The starting design is a 63-residue minibinder, modelled against a flavin reductase family protein from Actinomycetes.

Target sequence: MIDTVGPTSATLGHTSGAAVTTTDTDDRSQVVVDRVDAGDLRRMIARIPAPVTIVAAYSEHGPVGFTASSFVNISVDPPLVGFFVAESARSFEHFERVDRVAINVLADHQSELASVFAGKSEDKFAGIELDPTIPTAPVVTEAMGAIVGSVHGRGMVGDHLMVTVQVDSVVRRSHAPLVYQDRTFRVLTDLLS

Starting binder: MSKKKKKLMGIKEWIAYVREKLADSSISEEDRELYQRVLDDLLEFRATQGDRADKILFKVPID

Predicted starting complex, target first:
């Protein structure tokens, strides 16, 4: 559903372990390489709470976007953030080519919007209010905020395209954030509640 | 400002629309500031993206 940075399948083309025989005359001549169980990794990653974003851009076909939980802050100076797009995602080809993006950080009341952008809808932007003050990337008006910038760099990392963004605008609102954990949308609450 | 319809536009059409709005002496000062920022951003975007900018379709609120 939501595009997340998950493990590559350990079974896709990965069958080897390195085996080296130890002899009496050396310290260590055998290397055993174990692969982490993909299921264990997926279960651990699912427990890590993540922000919910809609990464959006304008393309030759109009606005495009997808739901991502892979947002990373990279640095403030230079102002860099990033996200990942699965190679298997329908949006992959769009985000290989776009030059300018908005990373919309969703508010705690926007779980249905997150589901729409994680899905297969033909017109995800129908009925969505966009911020008119930022014309060059789609900024969702009721989001908790948005980070807007130009693509700084791209590179494949495993089965995901890593996209880095040099930030030139931010929008901040007073809404509380939407969180994704245990494959479930959640909200934050104070420790003393 | 009332809820607006939305239209897909190329950047040349959008720039023309914004310039028409800025030429209208009856718009509010708030709207004038908005349209001026939008115009400046569109001109910069087109300058930096060149011919690629001409192919992009934007979702634009219109009256």
């Amino acid at each position: 559903m939501i595009d997340t940075v998950g493990p590559t399948s350990a079974t896709l083309g990965h069958t080897s372990g390195a085996a080296v025989t130890t002899t009496d005359t050396d310290d260590r001549s055998q290397v055993v390489v174990d692969r982490v169980d993909a299921g264990d990794l997926r279960r651990m990653i699912a427990r890590i709470p993540a922000p919910v974003t809609i990464v959006a851009a304008y393309s030759e076909h109009g606005p495009v976007g997808f739901t991502a939980s892979s947002f990373v802050n990279i640095s403030v100076d230079p102002p860099l953030v990033g996200f990942f797009v699965a190679e298997s995602a329908r949006s992959f080809e769009h985000f290989e080519r776009v030059d300018r993006v908005a990373i919309n950080v969703l508010a705690d009341h926007q779980s249905e919007l997150a589901s729409v952008f994680a899905g297969k809808s033909e017109d995800k932007f129908a009925g969505i209010e966009l911020d008119p003050t930022i014309p060059t990337a789609p900024v969702v008006t009721e989001a908790m905020g948005a980070i807007v910038g130009s693509v700084h760099g791209r590179g494949m990392v495993g089965d995901h395209l890593m996209v880095t963004v040099q930030v030139d605008s931010v929008v901040r609102r007073s809404h509380a954030p939407l969180v994704y954990q245990d494959r479930t949308f959640r909200v934050l609450t104070d420790l003393l509640s | 400002m009332s809820k607006k319809k939305k239209k897909l536009m190329g950047i040349k059409e959008w720039i023309a629309y914004v310039r028409e709005k800025l030429a209208d002496s009856s718009i509010s000062e708030e709207d004038r500031e908005l349209y001026q920022r939008v115009l400046d951003d569109l001109l910069e975007f087109r300058a930096t993206q060149g011919d690629r900018a001409d192919k992009i379709l934007f979702k634009v609120p219109i009256d």

The binder sits mostly on target loops. Its W14, from helix 1, joins V38, D41 and L42 of helix 2 around the target's P135. Further along, binder F45, Q49 and R52 face the region around target D99 and R100, while binder residues 55 to 59 follow the target's Y58 to P63 stretch.

All structures and outcomes here are computed, with no assay behind them. Each mutant is built on and compared with the reference, the best design so far, which is initially the starting design.

If R52Y and L57D are introduced, predicted binding is impaired. Binder R52 forms a salt bridge with target D99 and a hydrogen bond to the R97 backbone. Tyrosine gives up both and bonds to the target's Y58 backbone instead. D57 keeps the main-chain bond to target S59 but puts an acid beside E60. Either change in charge could be costly.

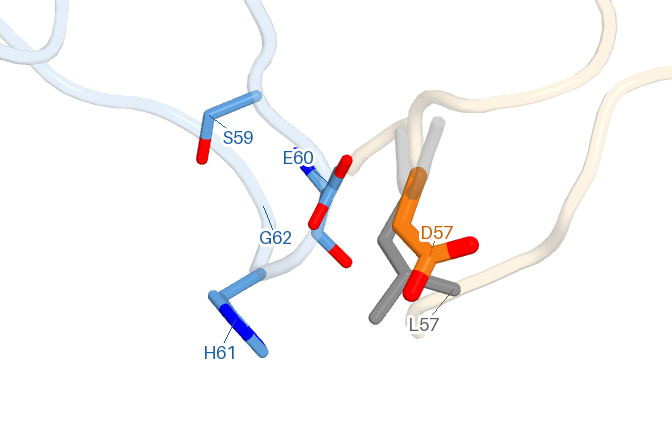
L57D beside target S59, E60, H61 and G62, with the old side chain gray, the new one orange and target residues blue. Each close-up shows one of several predicted models, with close polar atoms joined by dashes; the text follows the consensus of the predictions, so the two can differ.

The effect of L34E with V38A on predicted binding is strongly negative. In the reference, L34 rests on target T133 and V38 on P135. The mutant cannot be placed reliably, so a loss of nonpolar cover over this loop is only an inference.

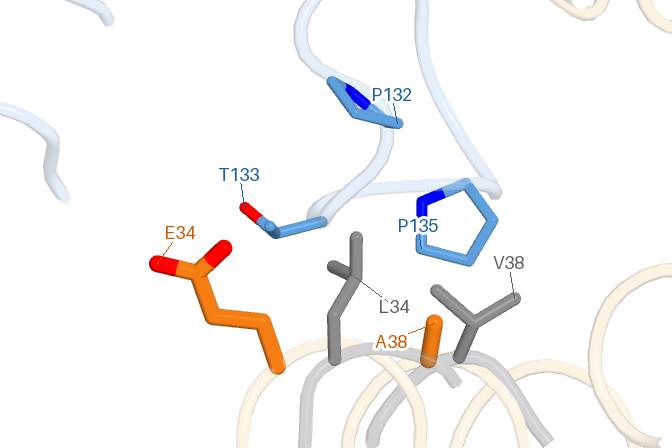
V38A and L34E near target P132, T133 and P135.

Once V38R and F45N are made, the binder is expected to grip more loosely than the reference, and it docks differently. Contacts of the old side chains with target P135, R100 and T136 give way to hydrogen bonds with the T133 and P135 backbones and a contact with Y58. These apparently do not repay the lost hydrophobic packing.

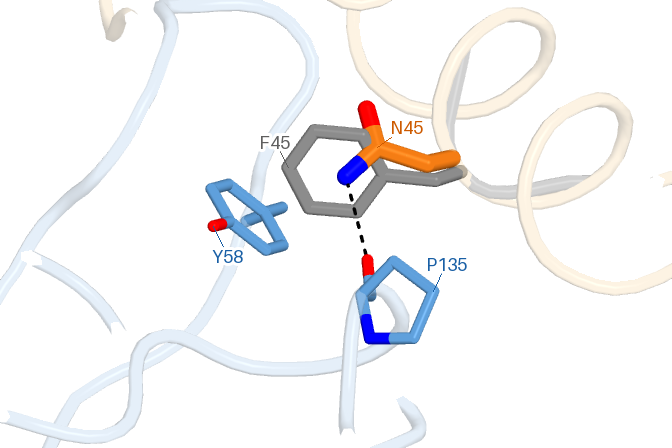
F45N with target Y58 and P135, the old binder laid onto the new pose.

The V38M and L57T mutant, set against the reference, is a much weaker binder in the prediction. M38 lies against target P132 and T133 rather than P135. T57 adds a hydrogen bond to the target's E60 backbone and meets G62. Elsewhere, binder P61 gains target P132, while binder K59 loses target L130. The longer methionine may fit poorly beside P135.

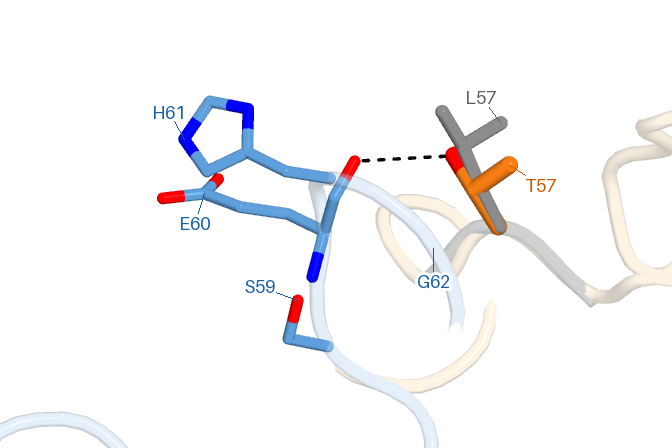
L57T alongside target S59, E60, H61 and G62.

Due to L8W, the modelled interaction is severely undermined. L8, in the binder's first strand, only grazes target G62 and P63. The mutant has no dependable pose to inspect, but there may be too little room for an indole ring.

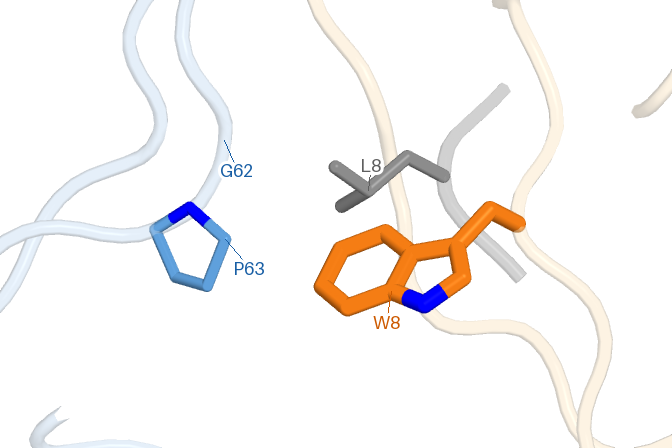
L8W near target G62 and P63.

The modelled complex suggests that I56E greatly loosens binding. This loop isoleucine lies against target Y58 and S59, and with glutamate the binder's placement becomes uncertain. A carboxylate is costly to remove from water, which probably makes it a poor partner for the tyrosine ring.

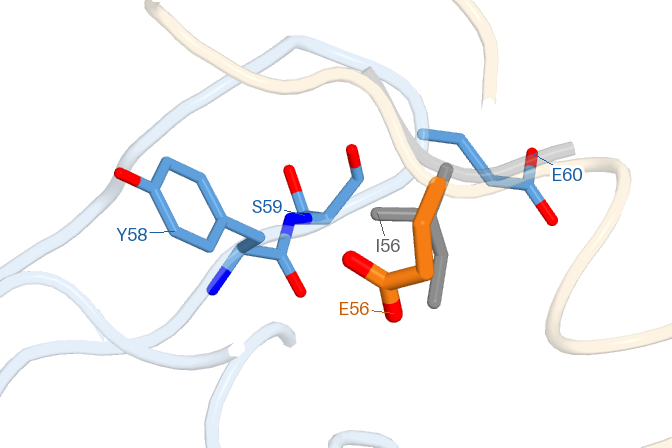
I56E with target Y58, S59 and E60, the mutant laid onto the earlier pose.

If W14R and K59R are introduced, the computed verdict is weaker binding. R14 still touches target P135 and bonds to its backbone. R59 gains a salt bridge to target D123 and a bond to the A126 backbone, but leaves L130. Aromatic rings stack well on proline, so losing the tryptophan may outweigh these polar gains.

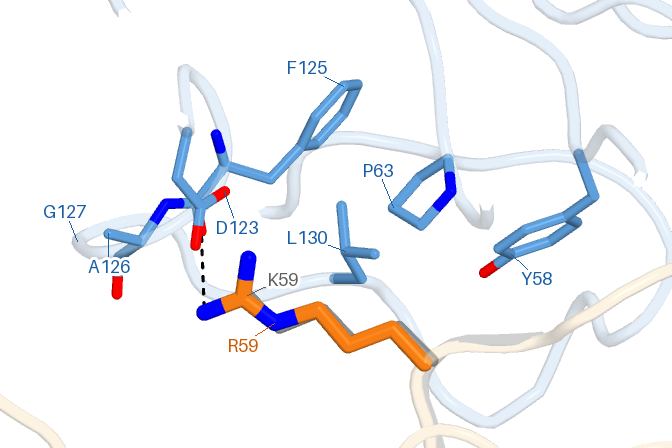
K59R among target Y58, P63, D123, F125, A126, G127 and L130.

The predicted effect of V38I with Q49A is neutral. Isoleucine, branched like valine, stays on target P135, while alanine nearly loses touch with target D99. The glutamine seems to contribute little, unless the two mutations offset each other. Neither is kept.

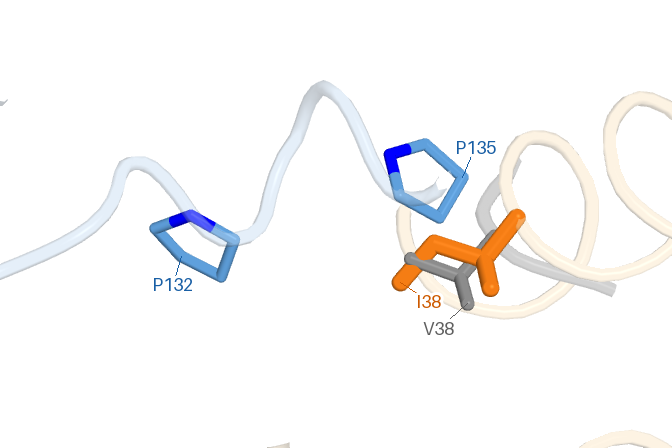
V38I beside target P132 and P135.

With K59Y and P61R, the binder is expected to hold on about as tightly as the reference. Y59 trades lysine's bond to the target's F125 backbone for contact with Y58 and F125, retaining P63 and L130. Binder P61 only brushes target P132, whereas R61 pairs with E129. The exchanges bring no net gain, and the reference stands.

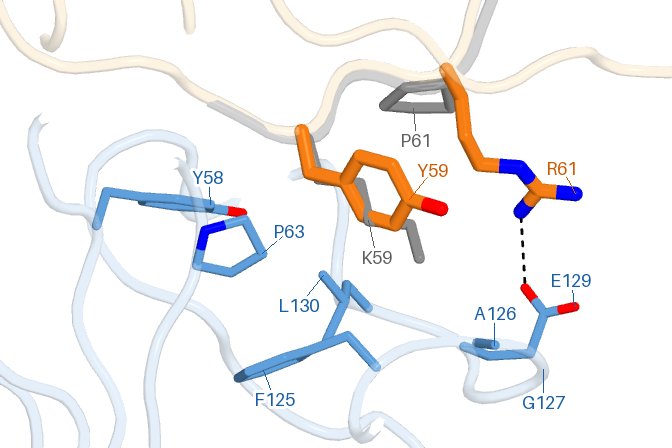
K59Y and P61R with target Y58, P63, F125, A126, G127, E129 and L130.

The L57T single mutant is a weaker predicted binder than the reference. Threonine keeps the main-chain bond to target S59 and again bonds to the E60 backbone, but neighbouring binder I56 loses contact with S59, perhaps reflecting a shifted loop. The drop is smaller than with V38M included, suggesting that methionine does harm of its own.

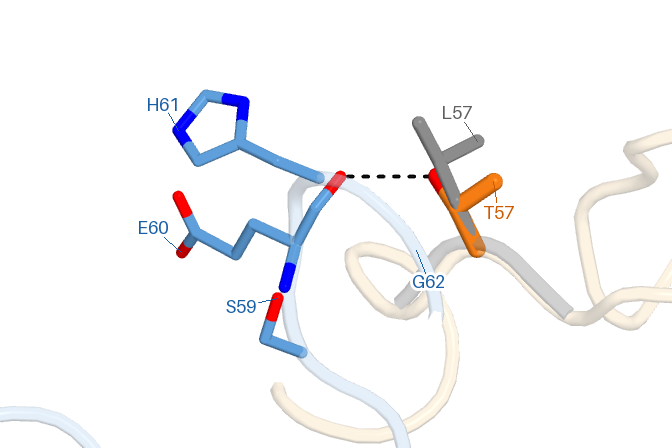
L57T next to target S59, E60, H61 and G62.

Under Q49K and L57F, the modelled interaction is essentially undisturbed. K49 touches target D99 as glutamine does, without forming a salt bridge. F57 loses contact with target E60 but preserves the main-chain bond to S59. The starting design remains the reference.

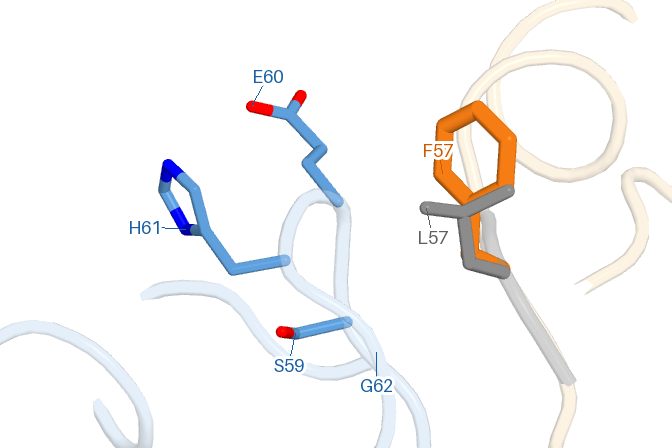
L57F beside target S59, E60, H61 and G62.

The modelled complex suggests that D41Q with F45Y tightens binding. Q41 stays on target P135 and, unlike aspartate, can donate a hydrogen bond, which it makes to the T133 backbone. Y45 keeps the ring against target R100 and T136 and adds a hydrogen bond to D99. Binder R37 also reaches target T133. The pair plausibly helps by adding polar bonds while preserving packing, and this mutant becomes the reference.

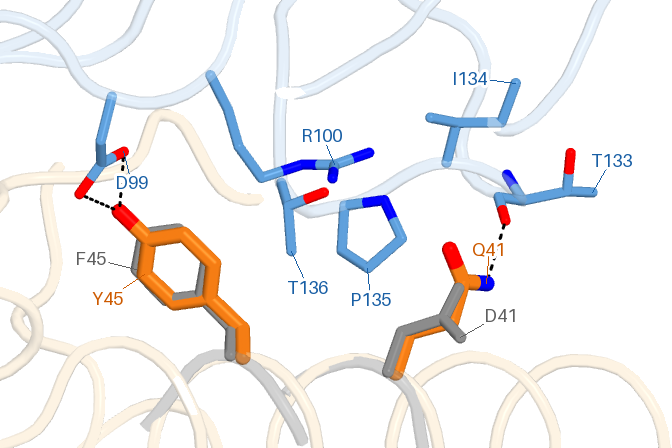
F45Y and D41Q with target D99, R100 and T133 to T136.

If R52K and F58L are introduced, predicted binding is badly impaired. K52 retains the bond to the target's R97 backbone and touches D99, and L58 meets target Y58 as phenylalanine does. The contacts do not explain so large a loss.

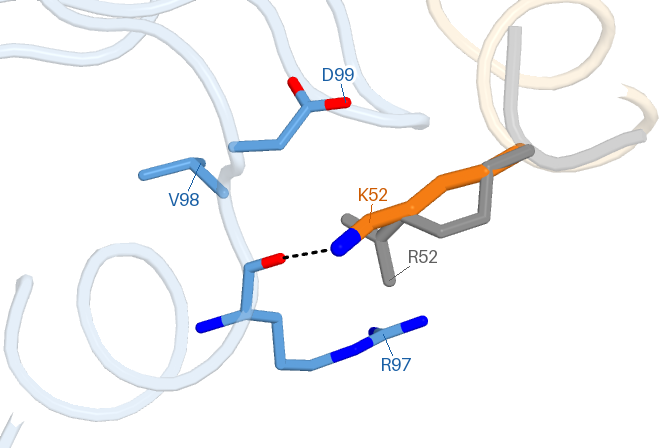
R52K near target R97, V98 and D99.

The effect of K59I on computed binding is positive. Isoleucine gives up the hydrogen bond to the target's F125 backbone, keeps Y58 and P63, and nestles against F125 and L130. A compact hydrophobic side chain appears to suit this largely nonpolar pocket, even though binder R37 and L57 lose touch with target T133 and H61, respectively. K59I joins the reference.

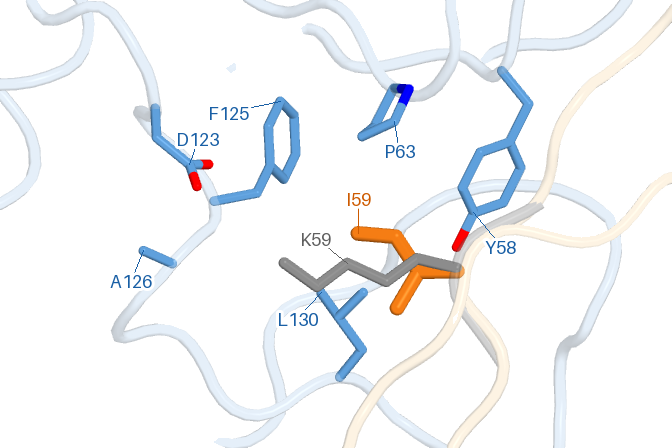
K59I among target Y58, P63, D123, F125, A126 and L130.

Once S26D and I62L are made, the predicted grip is about the same. Neither position has a persistent contact with the target before or after, and neither mutation is carried forward.

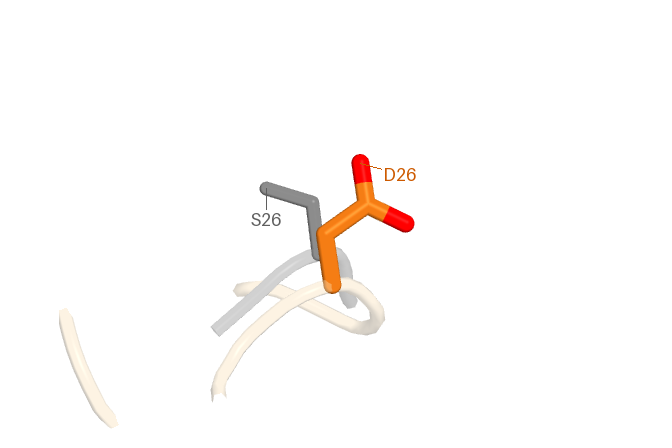
S26D, with no target residue close enough to be drawn.

The Q49Y and L57I mutant, set against the reference, is a stronger predicted binder. Where glutamine touches only target D99, Y49 also lies along R100 and hydrogen-bonds to S150. I57 keeps its contacts with target S59 and E60 and adds G62. Binder R52 regains its salt bridge with target D99, as binder Y45 loses its bond to that residue. The wider coverage may explain the gain, though neither mutation is tested alone. Both enter the reference.

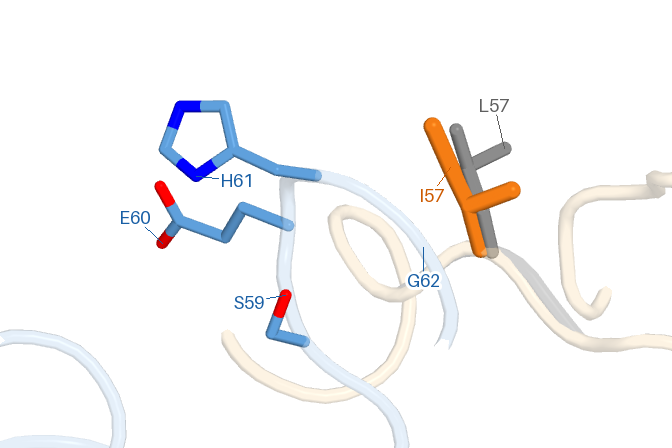
L57I alongside target S59, E60, H61 and G62.

Due to L34Q and R52N, the computed interaction is undermined. L34 covers target P132 and T133, and R52 holds target R97 and D99. Neither amide keeps a lasting contact, probably because glutamine is too polar and asparagine too short. A new contact between binder P61 and target P132 does not compensate.

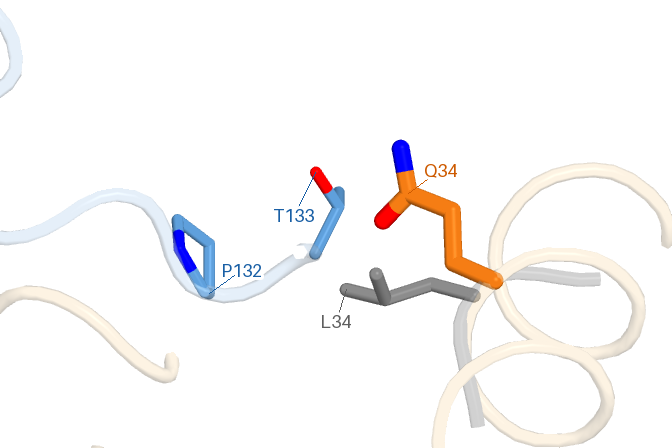
L34Q near target P132 and T133.

Modelling suggests that L42M with K55F sharply loosens binding. In the reference, L42 leans on target P135 and K55 on E60. The mutant yields no trustworthy pose, so a poorer fit at the proline and the loss of a positive charge near the glutamate both remain conjecture.

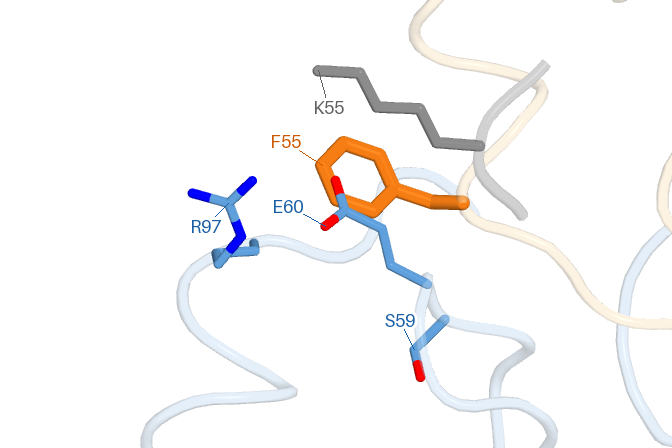
K55F with target S59, E60 and R97, the mutant laid onto the earlier pose.

The best design overall carries D41Q, F45Y, Q49Y, L57I and K59I. It is predicted to bind far better than the start, and its interface is modelled with confidence.

Final binder: MSKKKKKLMGIKEWIAYVREKLADSSISEEDRELYQRVLDQLLEYRATYGDRADKIIFIVPID

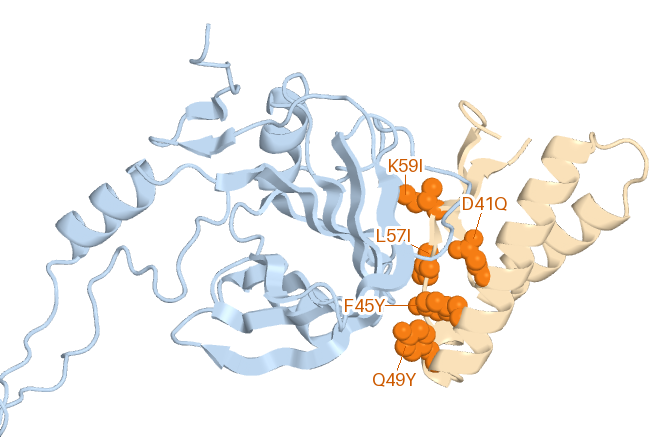
The whole final complex, with the target pale blue, the binder pale orange and side chains that differ from the start as orange spheres.

Against this target, the predictions favor a largely nonpolar cradle for the loop from P132 to P135. The binder supplies it with W14, L34, L42 and valine or isoleucine at 38, while Q41 bonds to the loop's backbone. Near target D99 and R100, they favor tyrosines at binder positions 45 and 49 and arginine at 52. Along target Y58 to P63, they favor binder I56 and F58, a hydrophobic residue at 57 with its backbone bonded to target S59, and isoleucine at 59 in the pocket by target F125 and L130.

The clearest things to avoid in the binder, each tested alone, are tryptophan at 8, glutamate at 56 and threonine at 57. Paired mutations also argue, less directly, against replacing R52 or putting charges into the cradle. Across the interface, the predictions tend to favor new hydrogen bonds only when the existing packing survives.